The target is a Roadblock/LAMTOR2 domain-containing protein from Cyanobacteriota.

Target sequence: MAINTQKLGNVLQNFVSITSNVQGAAMVTTDGLPLASCLPGSMDEERVSAMSAAMLSLGERIGRELGRGEMDRVYIHGQEGFSILTSCGADAVFLVLADKEAKQGVLMLEIKRALTELMLILS

Starting nanobody binder, numbered sequentially along its chain: EVQLVESGGGLVQPGRSLTLSCAASGSTVSSNTMGWYRQAPGKQRELVAAINSVVSGEADSVKGRFTISRDNAKNSIYLQMNSLRPEDTALYYCARLDLIKSGATYWGQGTQVTVSS

Modelled complex:
């Protein structure tokens, strides 16, 4: 089955464009392969993808080892903003980069809306 | 070995409801993307709904009428089908999706849904 990377890219581009305080997004396999991205030009897609997969792997291990269940998402709260990784089944993770003014409740709603669209395209 | 067993199909009148069930073994529904597909006679198999640990969604053709859900304790997914129409007549399949790395999609044997007067 061929993955429709154009559709994935269009969803990410629209998500970044219309969602307040979002600076970038990427859909990444658990092996660190970028499926689609809309990232600031200064960022290296392959490196961002590898770091996202590594963080997902560690988060899954922590969840398993400490009895917290299946990992849904990881928040990295930095001084200049948020990095949010949301699991997409066993196969992928959705990365969102947001500035520090982002309102988390609204952001999570928009992330779930985008992720639903991405999941259906991948299905 | 992954096994998916569908149940709940049948003959119903238009406007009525059915709930399909899919019991999984050899794989956990909570950690995978799971879906319902259907195939009407002479047509290609099409996605009806999909669910993973974070989100769920239904295809546009059934949105508002069908709802996918899951019960992790029973290792099962469900399809609630409301306001059934004759065009929903199809063989419905439960699937575990391998979205990225291979053609290793696992299918159940299907359960028939027939909507007619």
């Amino acid at each position: 089955m061929a993955i429709n990377t154009q559709k994935l890219g269009n969803v990410l581009q629209n998500f970044v464009s219309i969602t307040s305080n979002v600076q970038g997004a990427a859909m990444v396999t658990t092996d660190g392969l970028p499926l689609a991205s809309c990232l600031p030009g200064s960022m290296d897609e392959e490196r961002v993808s590898a770091m996202s997969a590594a963080m997902l792997s560690l988060g899954e291990r922590i969840g398993r080892e400490l009895g917290r269940g299946e990992m849904d998402r990881v928040y990295i709260h930095g001084q200049e903003g948020f990095s949010i990784l949301t699991s997409c089944g066993a196969d992928a993770v959705f990365l969102v980069l947001a500035d520090k003014e982002a309102k988390q409740g609204v952001l999570m709603l928009e992330i779930k809306r985008a992720l639903t669209e991405l999941m259906l395209i991948l299905s | 070995e992954v096994q998916l067993v569908e149940s709940g199909g049948g003959l119903v009148q238009p406007g009525r409801s059915l709930t399909l069930s899919c019991a999984a073994s050899g794989s956990t529904v909570s950690s995978n993307t799971m879906g319902w597909y259907r195939q009407a006679p002479g047509k290609q198999r099409e996605l009806v709904a999909a669910i993973n640990s974070v989100v769920s969604g239904e295809a546009d053709s059934v949105k508002g009428r069908f709802t996918i859900s899951r019960d992790n304790a029973k290792n099962s997914i469900y399809l609630q089908m409301n306001s059934l129409r004759p065009e929903d007549t199809a063989l419905y399949y439960c699937a575990r999706l391998d979205l990225i790395k291979s053609g290793a999609t696992y299918w159940g044997q299907g359960t028939q849904v027939t909507v007619s007067s």

All structures and all shifts in binding described here are computed predictions, unconfirmed by measurement.

## Step 1: Position 58

What does p.Glu58Tyr do in the binder's CDR2?

Result: The variant is predicted to bind far more weakly than the start. Either side chain only grazes target Leu120, but binder Asn52, Val54 and Val55 lose their packing against target Met119, Asp72 and Thr116, respectively. The ring may unsettle the loop.

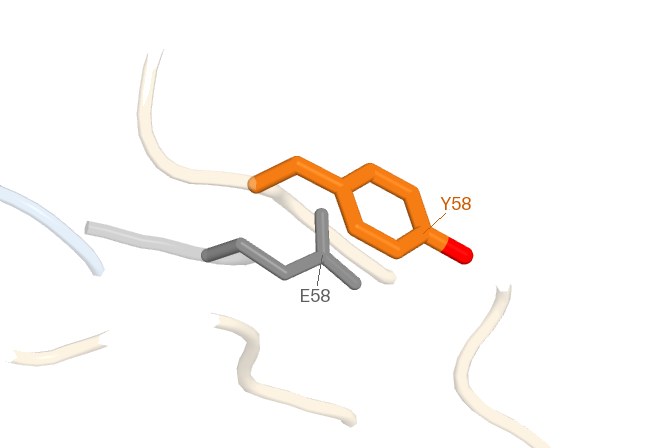
The p.Glu58Tyr change, with the old side chain gray and the new one orange; target residues, blue in close-ups, are too distant to appear here. Throughout, dashed lines are the polar contacts of just the one model drawn; the text goes by what most predictions agree on, which may be fewer bonds.

## Step 2: Position 101

How does CDR3 respond to p.Lys101Tyr?

Result: By the score, it is far inferior to the start. Lys101 has no stable partner, and tyrosine only brushes target Asp31, so the contacts leave the drop unexplained.

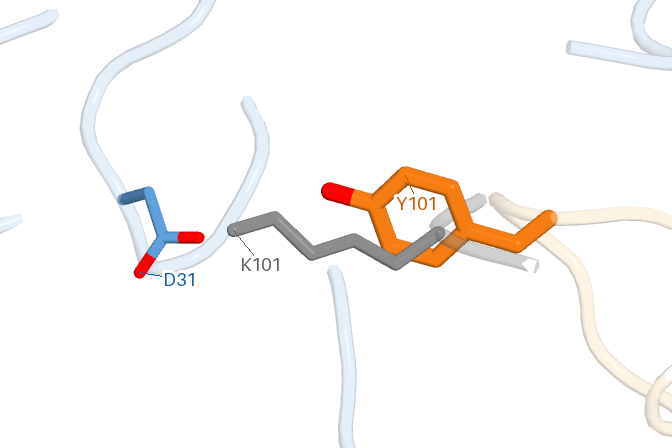
The p.Lys101Tyr change beside target Asp31.

## Step 3: Positions 31 and 57

What follows from p.Ser31Trp in CDR1 with p.Gly57Trp in CDR2?

Result: Predicted binding is far weaker than the start's. Ser31 originally rests against target Glu70 and shares a backbone hydrogen bond with Ala90, while Gly57 skims target Thr116, Met119 and Leu120. The variant cannot be placed reliably, perhaps because one or both rings lack room.

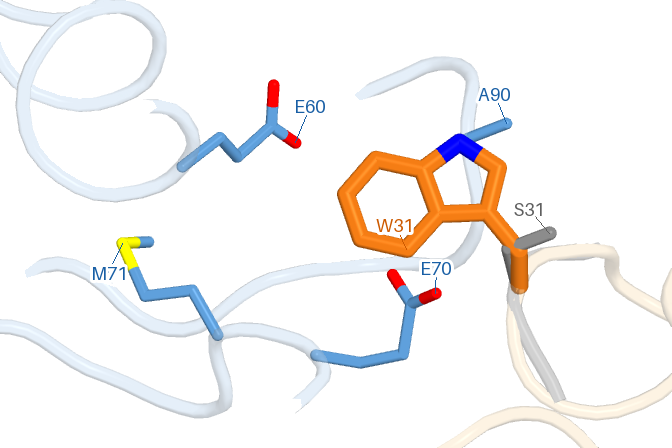
The p.Ser31Trp change, overlaid on the earlier pose, near target Glu60, Glu70, Met71 and Ala90.

## Step 4: Positions 54 and 101

How does p.Val54Leu in CDR2 fare alongside p.Lys101Tyr?

Result: The pair is inferior to the start by the score. Leu54 keeps valine's contacts with target Asp72 and Leu115 but loses Thr86. Tyr101 now hydrogen-bonds to target Thr29, Asp31 and Asp91. The setback is smaller than with tyrosine alone, so leucine may indirectly help it settle.

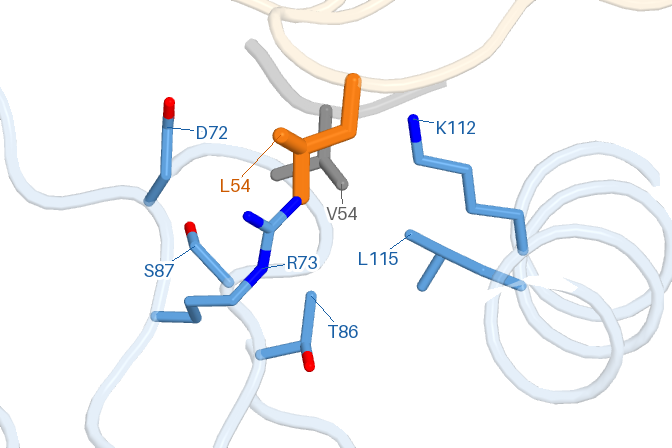
The p.Val54Leu change among target Asp72, Thr86, Lys112 and Leu115.

## Step 5: Position 98

Does lengthening a CDR3 acid through p.Asp98Glu matter?

Result: The variant is predicted to bind more tightly and becomes the best design so far. Asp98 sits near the negative charge of target Asp91, whereas Glu98 makes only glancing contact. Its extra methylene probably lets the two acids separate.

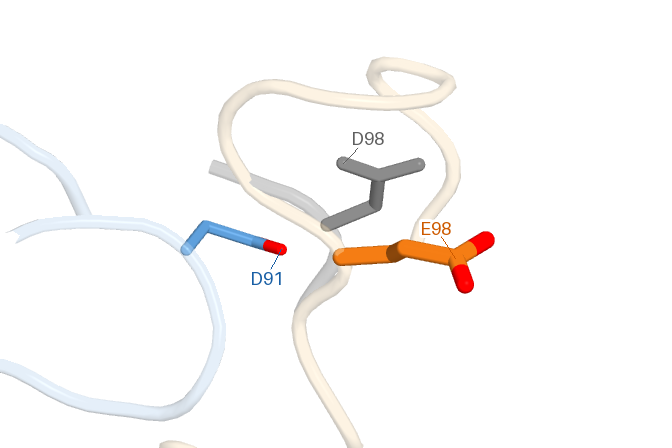
The p.Asp98Glu change beside target Asp91.

## Step 6: Positions 56 and 99

What happens with p.Ser56Gly in CDR2 and p.Leu99Thr in CDR3?

Result: Together they are far inferior by the score to the best design so far. Position 56 still skims target Thr116 and Met119. Thr99 lacks leucine's packing against target Leu122 and its backbone hydrogen bond to Asp91, and binder Ile100 leaves target Thr29. A loosened CDR3 is plausible, though neither change is tested alone.

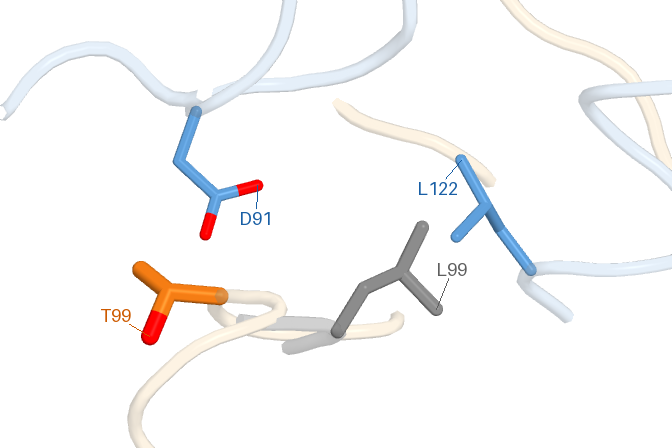
The p.Leu99Thr change with target Asp91 and Leu122.

## Step 7: Position 52

What is the effect of p.Asn52Trp in CDR2?

Result: This binder is expected to bind far more weakly. Asn52 lies against Met119 on a target helix, and with tryptophan no dependable arrangement emerges. The site is probably too cramped for an indole ring.

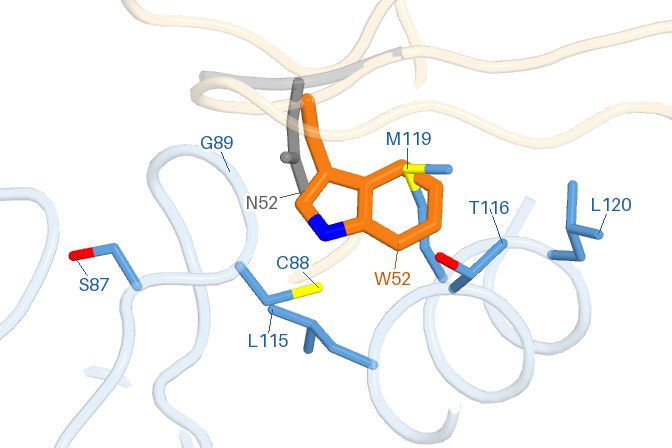
The p.Asn52Trp change, overlaid on the earlier pose, near target Cys88, Gly89, Leu115 and Met119.

## Step 8: Positions 53 and 97

How do p.Ser53Arg in CDR2 and p.Leu97Ile in CDR3 perform together?

Result: The pair is superior by the score, and both join Glu98 in the best design so far. Ser53 offers a hydrogen bond to target Asp72. The longer, positive arginine forms salt bridges with target Glu70 and Asp72 and hydrogen-bonds to the Met71 backbone. Position 97 stays against target Ser123.

Elsewhere, binder Ser31, Ser102 and Gly103 gain contacts with target Glu70, Ile3 and Leu122, respectively, while binder Val54 leaves target Leu115. Charge pairing is the likeliest benefit, but the two changes are not separated.

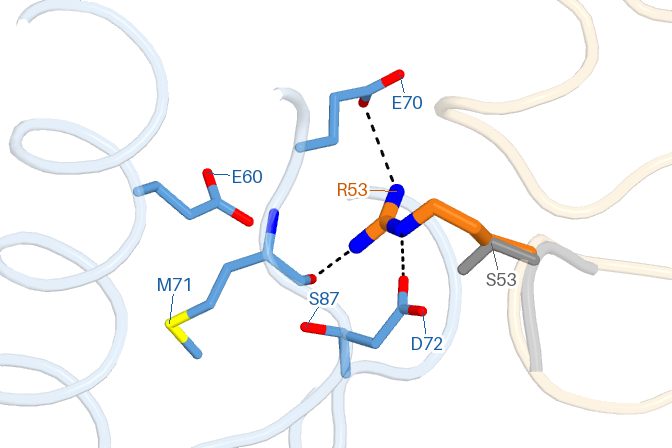
The p.Ser53Arg change with target Glu60, Glu70, Met71 and Asp72.

## Step 9: Positions 31 and 97

What comes of p.Ser31Glu with the reversal p.Ile97Leu?

Result: Modelled binding is weaker. Glu31 replaces a hydrogen bond to target Glu70 with a meeting of like charges, and binder Arg53 loses its salt bridge to that residue. The recent contacts of binder Ser102 and Gly103 also go, although Val54 regains target Leu115. Position 97 keeps target Ser123, so repulsion is the more visible suspect, without clearing leucine.

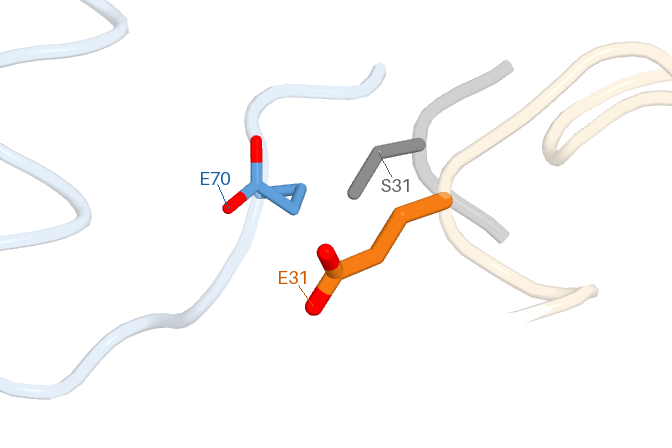
The p.Ser31Glu change beside target Glu70.

## Step 10: Position 32

How does CDR1 take p.Asn32Asp?

Result: The score rates it inferior. Asn32 lightly touches target Gly89 and Ala90, and aspartate retains only the latter. Although binder Arg53 gains a salt bridge to target Glu60, added negative charge may be unwelcome on this acidic surface.

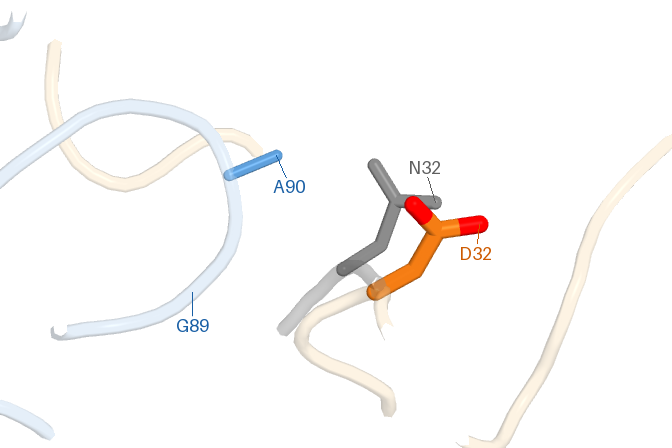
The p.Asn32Asp change near target Gly89 and Ala90.

## Step 11: Position 100

What does the polar substitution p.Ile100Gln do in CDR3?

Result: Predicted binding is about the same, and Ile100 stays. Glutamine preserves the packing against target Thr29 and Asp91 and the backbone hydrogen bond to Asp91, while several contacts elsewhere rearrange. This site apparently accepts a polar side chain too.

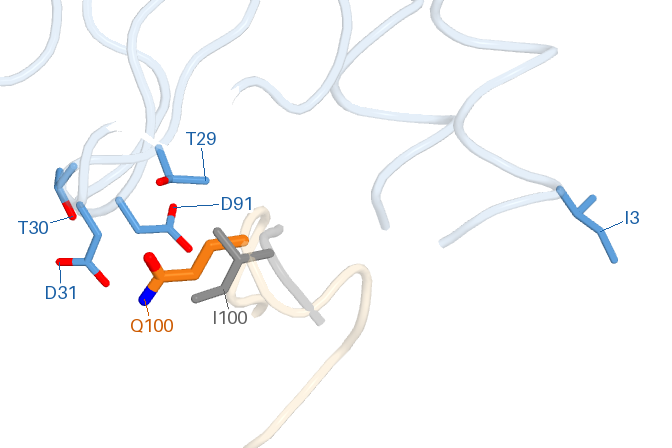
The p.Ile100Gln change with target Ile3, Thr29, Asp31 and Asp91.

## Step 12: Positions 50 and 102

Where do p.Ala50Arg in CDR2 and p.Ser102Asp in CDR3 leave the design?

Result: It is predicted to bind far more weakly. Ala50 and Ser102 normally meet target Met119 and Ile3, respectively, and the variant has no trustworthy placement. Each change brings charge to a hydrophobic partner, and arginine adds bulk, so either could be responsible.

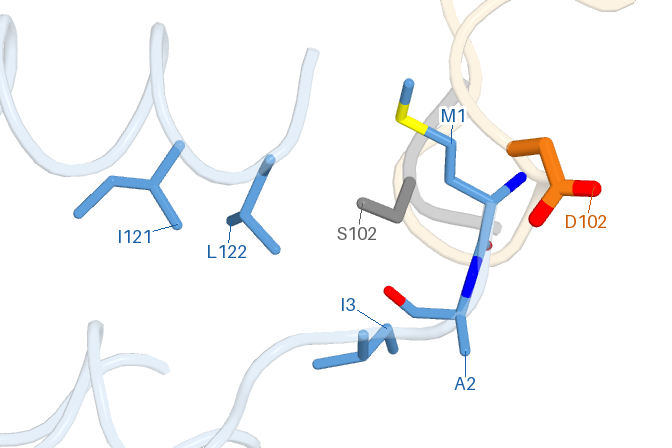
The p.Ser102Asp change, overlaid on the earlier pose, near target Met1, Ile3 and Leu122.

## Step 13: Position 101

How does p.Lys101Tyr behave with binder Arg53, Ile97 and Glu98 present?

Result: It is inferior by the score. Both lysine and tyrosine merely graze target Met1, and binder Val54 regains target Leu115. The contacts offer no explanation, though lysine's charge might attract the acidic target from a distance.

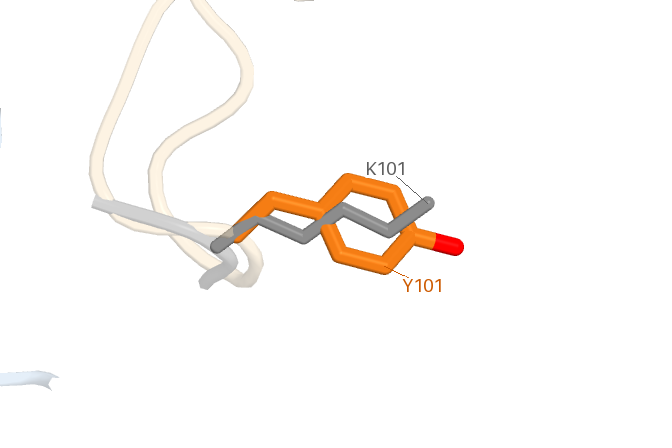
The p.Lys101Tyr change, with no target residue near enough to draw.

## Step 14: Positions 98 and 102

What do p.Glu98Arg and p.Ser102Gly do to CDR3?

Result: The score is essentially level, and neither is kept. Arg98 brushes target Ala90 and Asp91 without forming a salt bridge. Gly102 gives up target Ile3, and binder Gly103 loses its backbone hydrogen bond with target Leu122. Removing an acid might offset these losses.

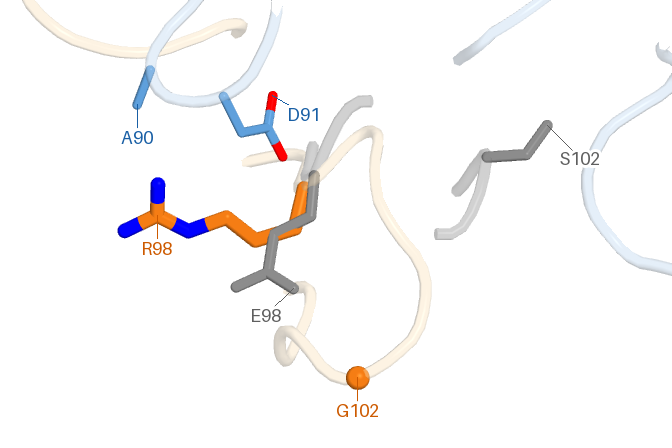
The p.Ser102Gly and p.Glu98Arg changes, with the old binder overlaid on the new pose, near target Ala90 and Asp91.

## Step 15: Position 98

What about an amide here, through p.Glu98Asn?

Result: Tighter binding is predicted, and Asn98 enters the best design so far. Like glutamate, it hardly touches target Asp91, but it carries no charge. Binder Val54, Leu99 and Ile100 gain packing against target Lys112, Ser123 and Leu35, respectively. Binder Ile100 and Gly103 lose backbone hydrogen bonds, and Ser102 leaves target Ile3. Reduced repulsion may let the loops settle more favorably.

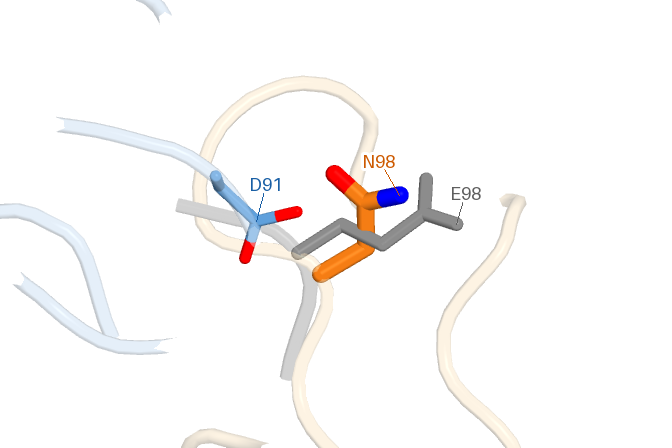
The p.Glu98Asn change beside target Asp91.

## Step 16: Positions 31 and 53

How does the combination of p.Ser31Tyr and p.Arg53Ile compare?

Result: By the score, it is far inferior. Tyr31 touches target Glu70 without serine's hydrogen bond. Ile53 still lies against target Glu70 and Asp72, but arginine's salt bridges to these and Glu60 vanish, as does its bond to Met71. Packing seems a poor substitute for polar pairing here, though each change's share is unknown.

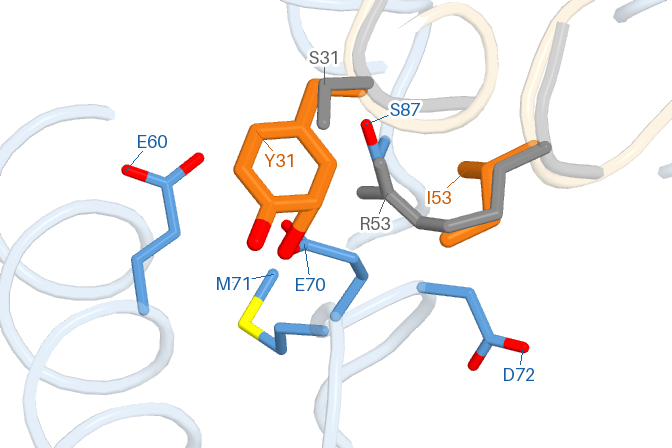
The p.Arg53Ile and p.Ser31Tyr changes with target Glu60, Glu70, Met71 and Asp72.

## Step 17: Position 31

Does p.Ser31Arg shift the outcome?

Result: Expected binding is roughly unchanged, so Ser31 remains. A salt bridge replaces the hydrogen bond to target Glu70. The cost of desolvating and ordering arginine may cancel the attraction.

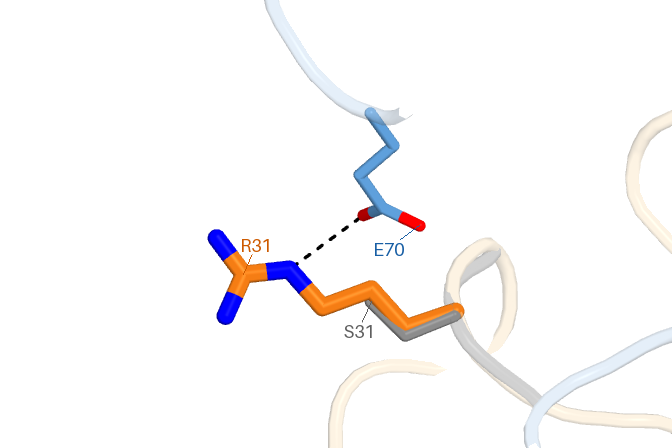
The p.Ser31Arg change beside target Glu70.

## Step 18: Position 30

What follows from p.Ser30Asp in CDR1?

Result: The variant is comparable by the score and is not carried forward. Ser30 skims target Glu70, and aspartate puts a like charge nearby, while binder Asn52 loses target Met119. Water may screen the repulsion at this lightly engaged position.

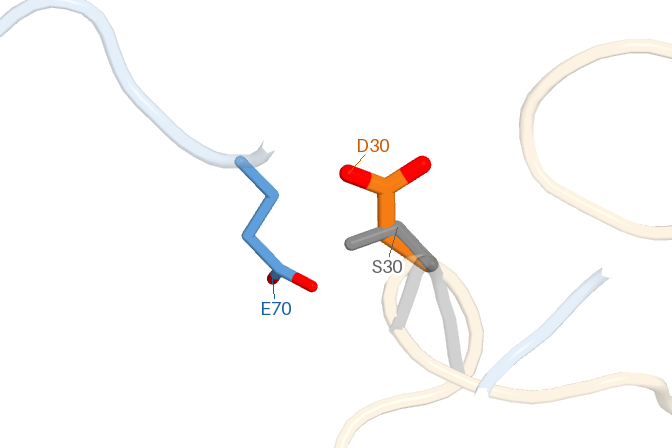
The p.Ser30Asp change near target Glu70.

## Step 19: Position 33

How does p.Thr33Tyr in CDR1 fare?

Result: The prediction is for far weaker binding. Tyrosine, like threonine, meets target Met119, but binder Asn52, Arg53 and Val54 lose packing against target Met119, Asp72 and Lys112, respectively. Arg53 does gain a hydrogen bond to target Ser87. The ring probably pushes CDR2 aside.

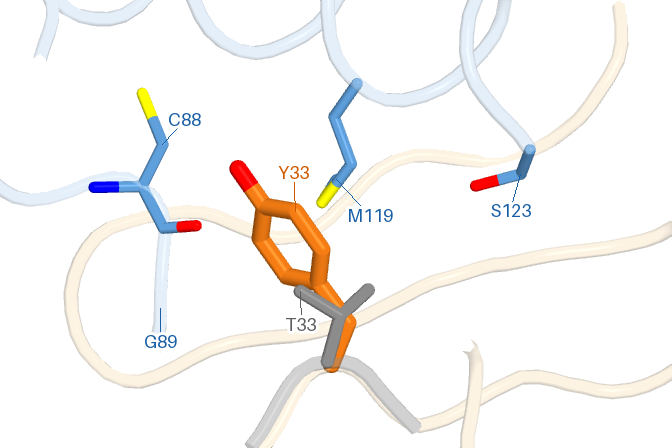
The p.Thr33Tyr change with target Cys88, Gly89, Met119 and Ser123.

## What the predictions favor

The best design overall comes from step 15. It differs from the start by p.Ser53Arg, p.Leu97Ile and p.Asp98Asn, and is predicted to bind far more tightly, with a confidently modelled interface.

Final sequence: EVQLVESGGGLVQPGRSLTLSCAASGSTVSSNTMGWYRQAPGKQRELVAAINRVVSGEADSVKGRFTISRDNAKNSIYLQMNSLRPEDTALYYCARINLIKSGATYWGQGTQVTVSS

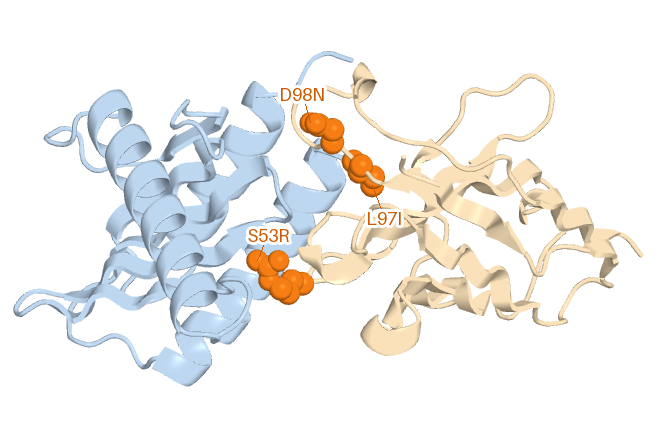
The final complex, with the target pale blue, the binder pale orange and side chains that differ from the start as orange spheres.

At the target's acidic patch of Glu60, Glu70 and Asp72, the predictions favor a long, positive side chain at binder position 53, supported by a hydrogen-bond donor at 31. Near target Asp91, they prefer neutral asparagine to either acid at binder position 98.

Along the target helix bearing Leu115 and Met119, they favor compact residues: binder Thr33, Ala50, Asn52 and Val55 surround Met119, with Val54 and framework Leu47 packing nearby. In CDR3, aliphatic Ile97 and Leu99 together cover target Leu122 and Ser123. Binder Ile100 reaches target Thr29, Leu35 and Asp91, at a position that also tolerates glutamine.

The predictions disfavor the aromatic replacements tried at binder positions 33, 52, 58 and 101, and aspartate at 32. Less certainly, because these changes come in pairs, they argue against an acid at 31, tryptophan at 31 or 57, arginine at 50, aspartate at 102, and giving up Arg53 or Leu99.